# Side-chain choices in an antibody against a UPF0342 protein

The target is the UPF0342 protein HMPREF9703_00954. Its site is a helical surface that mixes hydrophobic side chains with many glutamines and glutamates.

Target sequence: MSVNIYDAANQLERDLRKTDQYKKLEEAFETLQKDDEAKALFDQFRLTQQTLQQKQMTGQEIGEDEAKQAQELSQKVGNNDVLSELIQAEQELGQMIEEINQIALKPIQELYQANQPKQPDLSVVPDEAENSEDN

Starting antibody Fv: VH: EVQLVQSGAEVKKPGESLKISCKGSGYINTYDQIGWVRQMPGKGLEWMGIIGMYHGVTRYSPSFQGQVTISADKSITTAYLQWSSLKASDTAMYYCARVIISKGGVLMYWGQGTLVTVSS VL: DIVMTQTPLSSPVTLGQPASISCRSSQSLMTPLGLSDLSWLQQRPGQPPRLLIYKALFRASGVPDRFSGSGAGTDFTLKISRVEAEDVGVYYCMQSYESPWTFGGGTKVEIK

Binder residues carry the prefix H: (heavy chain) or L: (light chain), and target residues have none. Numbering is sequential along each chain. All structures and binding effects here come from computation rather than measurement. Each mutant is made from and compared with the baseline, the best design so far.

## Mutant 1

Q: Predict how I to V at position H:101 and F to W at position L:58 affect target engagement.

A: Much stronger engagement is predicted, and this becomes the baseline. L:F58 rests against G78, whereas the larger tryptophan also reaches V77 and I87 and hydrogen bonds to the S74 backbone. H:V101 keeps isoleucine's contacts with Q91 and Q95. Tryptophan's broad ring and NH group plausibly suit this patch, although neither edit is tested alone.

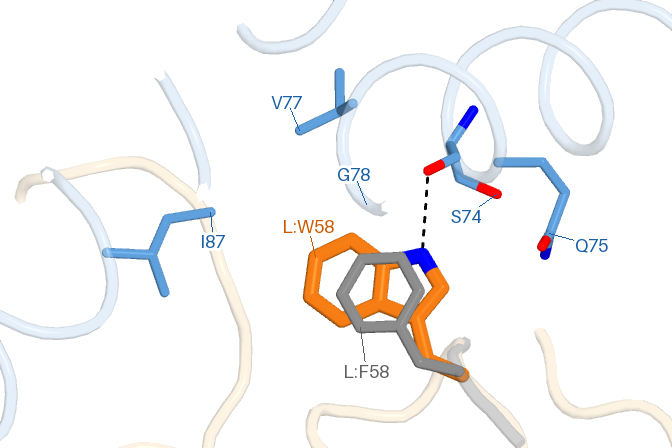
F to W at position L:58 near S74, Q75, V77, G78 and I87, with the old side chain gray, the new one orange and target residues blue. The close-ups each come from a single predicted structure, whose polar contacts are dashed; the text follows the consensus of the predictions, so the two can differ.

## Mutant 2

Q: Do R to I at position H:59, G to S at position H:104 and L to D at position L:35 improve binding?

A: No, predicted binding is far worse, so the baseline stays. The binder adopts a different pose. H:59 trades E98 and Q102 for A67 and Q71, while H:104 grazes S74 and Q75 instead of Q91. L:D35 loses leucine's packing against F45 and I87. Removing a positive charge near E98 and placing a negative one beside hydrophobic residues could both be costly.

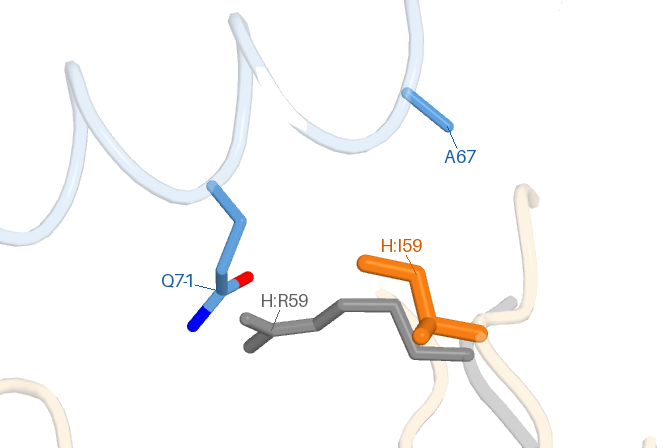
R to I at position H:59 near A67 and Q71, with the old binder overlaid on the new pose.

## Mutant 3

Q: After Y to N at position H:31 and L to H at position L:33, how well does the antibody bind?

A: About as well as before, by prediction, and neither edit is kept. H:N31 retains E92 but loses Q21 and a backbone hydrogen bond to Q95. L:L33 contacts F29, F42, L86, I87 and E90, of which the more polar histidine keeps only F42. The pose shifts, and hydrogen bonds to E90, Q91 and E99 disappear. These losses leave the level outcome unexplained.

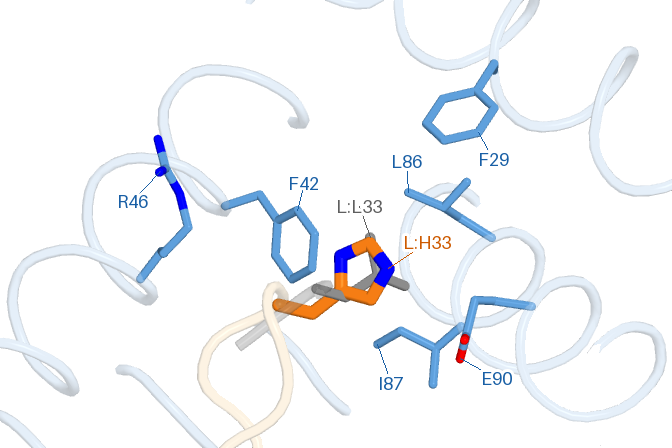
L to H at position L:33 near F29, F42, R46, L86, I87 and E90.

## Mutant 4

Q: Assume Y to K at position H:31 is introduced. Is binding predicted to drop?

A: No, it is predicted to stay level, and the baseline stands. Lysine forms a salt bridge with E92 but gives up the Q21 contact and the backbone hydrogen bond to Q95, which H:Q33 now bonds instead. The gains and losses may cancel.

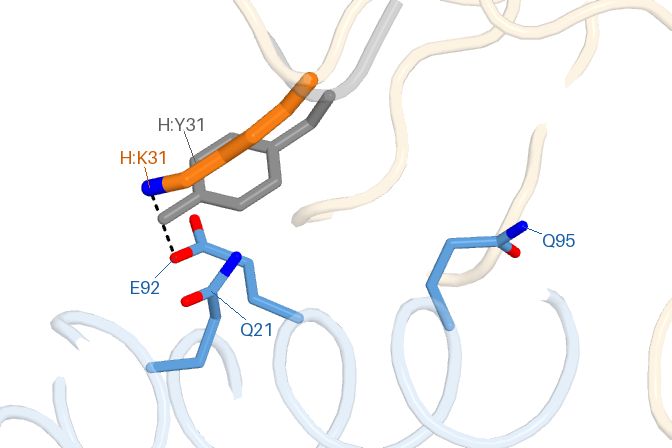
Y to K at position H:31 near Q21, E92 and Q95.

## Mutant 5

Q: Is the affinity effect of S to V at position H:102, S to Y at position L:28 and L to P at position L:33 positive, negative or null?

A: The predicted effect is strongly negative, and the edits are dropped. In the baseline, H:S102 meets Q88, L:S28 brushes Q53, and L:L33 sits against the F29/F42 patch while its backbone hydrogen bonds to E90. The mutant cannot be placed reliably, so its contacts are unknown. Proline lacks a backbone NH and may distort the loop, but any of the edits could contribute.

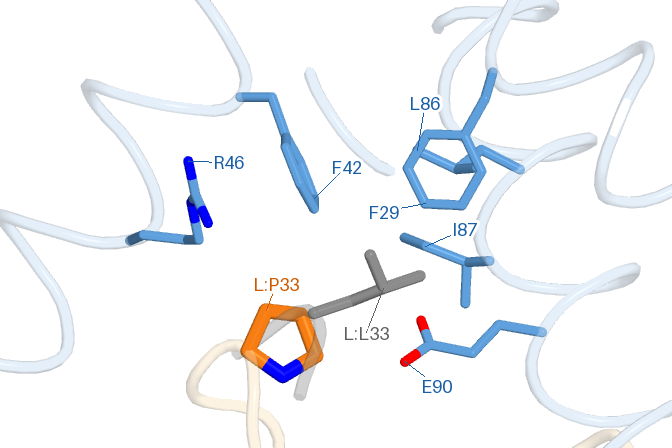
L to P at position L:33 with F29, F42, R46, L86, I87 and E90.

## Mutant 6

Q: Would G to R at position H:104 be a gain or a loss for binding?

A: A predicted gain, and it is carried forward. Glycine in this CDR-H3 position hardly reaches Q91. Arginine lies along Q91, G94, Q95 and E98, forms a salt bridge with E98 and hydrogen bonds to Q91 through its backbone. The added packing and charge pairing appear to outweigh contacts lost at H:V101 and L:T31.

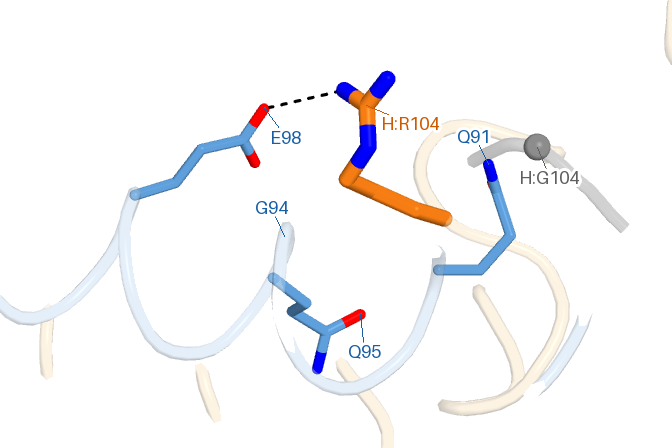
G to R at position H:104 near Q91, G94, Q95 and E98.

## Mutant 7

Q: Predict the consequence of G to N at position L:34 and L to M at position L:35 for engagement.

A: Little change is expected, and the baseline holds. Where glycine only skims F45 and Q49, asparagine hydrogen bonds to R46 and touches Q50. Methionine keeps leucine's contact with I87 but loses F45. New polar contacts may offset reduced hydrophobic packing.

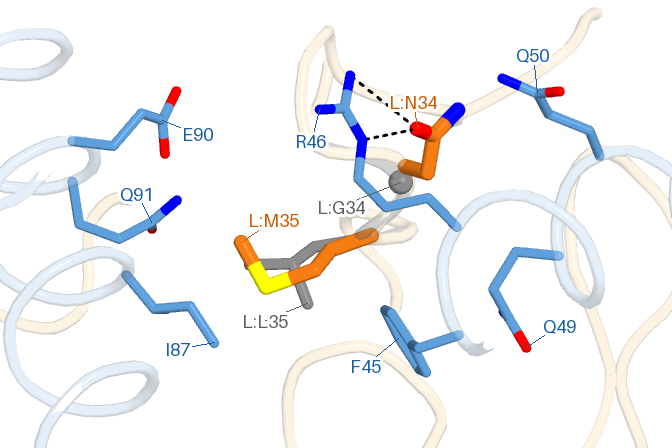
G to N at position L:34 and L to M at position L:35 near F45, R46, Q49, Q50 and I87.

## Mutant 8

Q: Does M to L at position L:30 make the antibody bind better?

A: No, computed binding stays about the same, so methionine remains. Both side chains lie against Q49 and Q53, and leucine adds Q50. Either medium-sized hydrophobic residue seems adequate beside these glutamines.

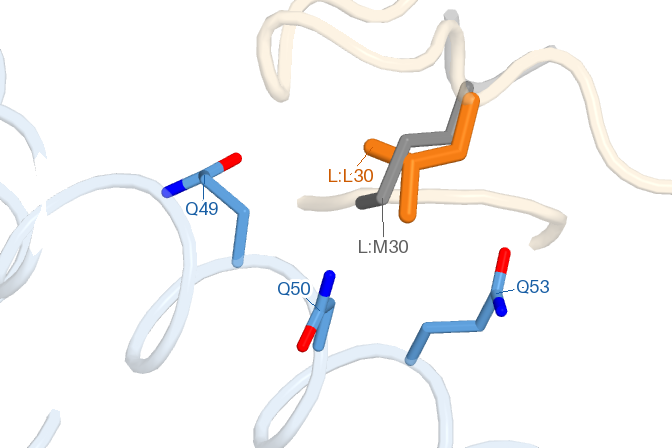
M to L at position L:30 near Q49, Q50 and Q53.

## Mutant 9

Q: After V to Y at position H:57 and W to T at position L:58, how well does the antibody bind?

A: It is predicted to bind far less well, and both edits are discarded. H:V57 touches E99, Q102 and I103, while tyrosine keeps only I103. L:T58 loses tryptophan's G78 packing and its hydrogen bond to the S74 backbone. The pose shifts, and L:L57 leaves F45. Tyrosine may be too bulky, threonine too small, or both.

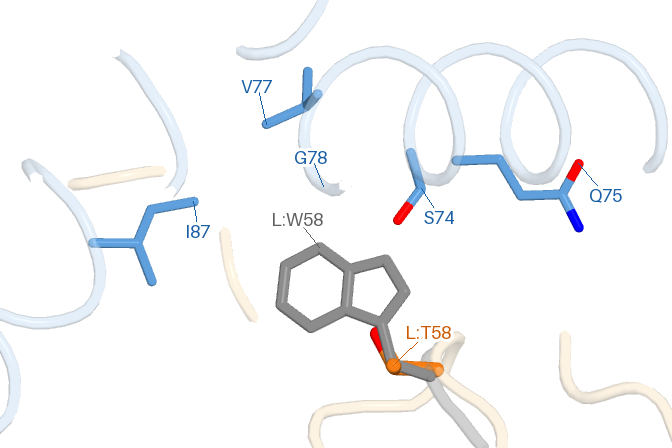
W to T at position L:58 near S74, Q75, V77, G78 and I87.

## Mutant 10

Q: Assume I to P at position H:100, S to D at position H:102 and R to H at position H:104. Is binding predicted to drop?

A: No, it is predicted to hold steady, and the baseline is unchanged. H:100 only grazes Q95 either way, and H:D102 adds E92 to serine's Q88 contact. H:H104 loses G94 and the salt bridge but still lies against Q91, Q95 and E98. That packing may suffice, or the other edits may compensate.

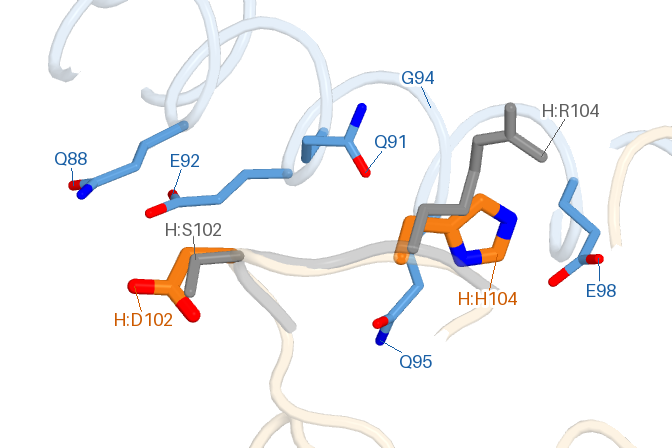
R to H at position H:104 and S to D at position H:102 near Q88, Q91, E92, G94, Q95 and E98.

## Mutant 11

Q: Is the affinity effect of M to E at position H:108, T to G at position L:31 and L to F at position L:33 positive, negative or null?

A: Positive, as modelled, and all three edits enter the baseline. Neither H:108 nor L:31 makes lasting target contact before or after. L:L33 at this stage contacts F42, I87 and E90, and phenylalanine extends to F29 and L86 as well. An aromatic ring may fill this largely hydrophobic patch better, though indirect effects of the other edits remain possible.

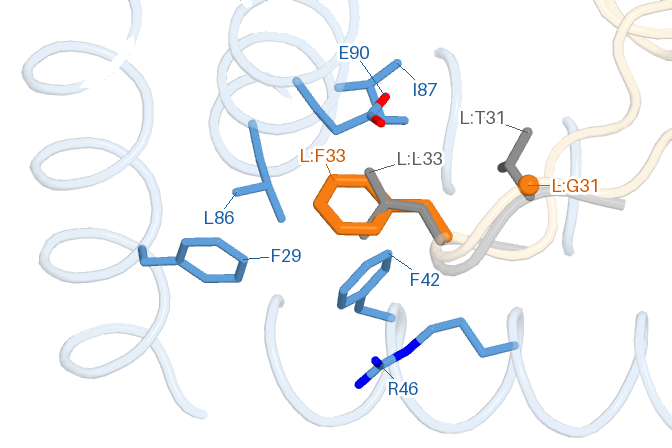
L to F at position L:33 and T to G at position L:31 with F29, F42, R46, L86, I87 and E90.

## Mutant 12

Q: Would S to T at position H:102 be a gain or a loss for binding?

A: Neither is predicted, so serine stays. Both residues rest against Q88, and threonine's extra methyl group finds no new partner.

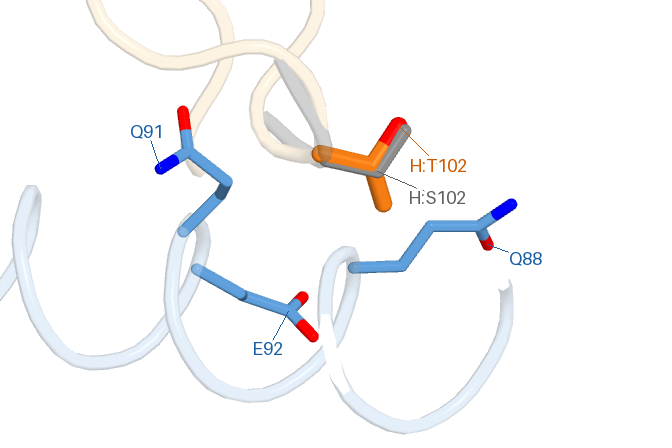
S to T at position H:102 near Q88, Q91 and E92.

## Mutant 13

Q: Predict how V to R at position H:57, K to N at position H:103 and M to T at position L:30 affect engagement.

A: Much weaker engagement is expected, and the baseline stays. H:R57 keeps I103 but loses E99 and Q102, while H:103 remains marginal at Q91. L:T30 hydrogen bonds to Q53 but loses methionine's Q49 contact. Despite some new packing elsewhere, the H:R104 salt bridge and hydrogen bonds from L:S28 to Q53 and L:D75 to Q56 vanish. The damage cannot be assigned to one edit.

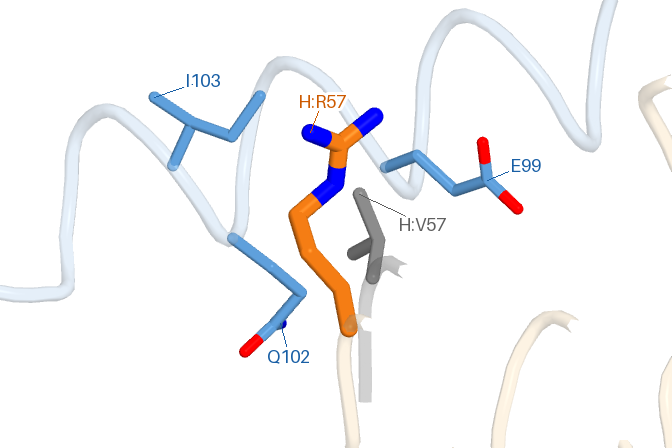
V to R at position H:57 near E99, Q102 and I103.

## Mutant 14

Q: Does R to Q at position H:104 improve binding?

A: No, predicted binding is worse, and arginine is retained. Glutamine preserves the Q91, G94 and Q95 contacts and adds a hydrogen bond to the G94 backbone, but loses the E98 salt bridge. Reaching E98 seems to matter, since arginine and histidine do so while glycine and glutamine do not.

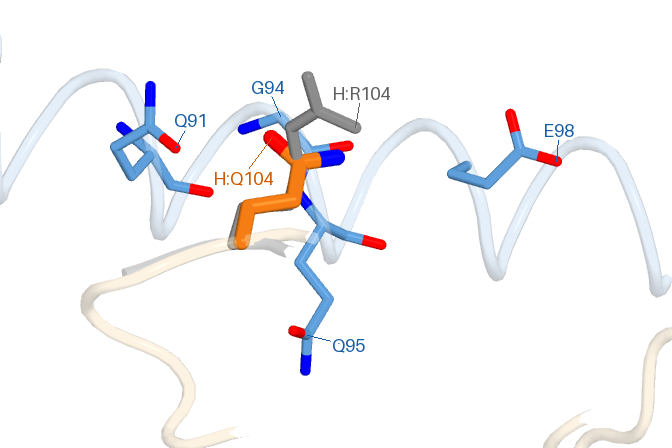
R to Q at position H:104 near Q91, G94, Q95 and E98.

## What this target wants

The best design overall is mutant 11, predicted to bind far better than the start. It carries H:V101, H:R104, H:E108, L:G31, L:F33 and L:W58.

Final sequence: VH: EVQLVQSGAEVKKPGESLKISCKGSGYINTYDQIGWVRQMPGKGLEWMGIIGMYHGVTRYSPSFQGQVTISADKSITTAYLQWSSLKASDTAMYYCARVIVSKRGVLEYWGQGTLVTVSS VL: DIVMTQTPLSSPVTLGQPASISCRSSQSLMGPFGLSDLSWLQQRPGQPPRLLIYKALWRASGVPDRFSGSGAGTDFTLKISRVEAEDVGVYYCMQSYESPWTFGGGTKVEIK

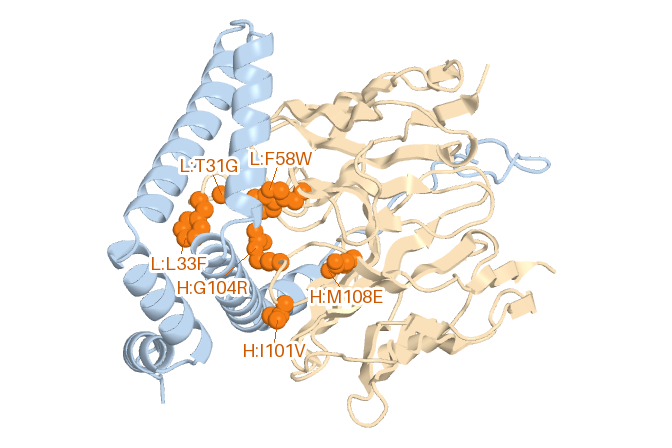
The final complex, with the target pale blue, the binder pale orange and side chains that differ from the start as orange spheres.

On the light chain, the predictions favor designs with hydrophobic coverage: phenylalanine at L:33 against the F29/F42 patch, leucine or methionine at L:35 against I87, and tryptophan at L:58 beside S74 and G78. On the heavy chain, they favor compact valine at H:57 and arginines at H:59 and H:104 facing E98. Of these positions, only H:104 is tested by single edits.

H:31 and H:102 tolerate some variation, and L:30 accepts leucine. The predictions argue against glycine or glutamine at H:104. Less certainly, because the edits come in groups, they also argue against bulky residues at H:57, proline at L:33, aspartate at L:35 and a small side chain at L:58.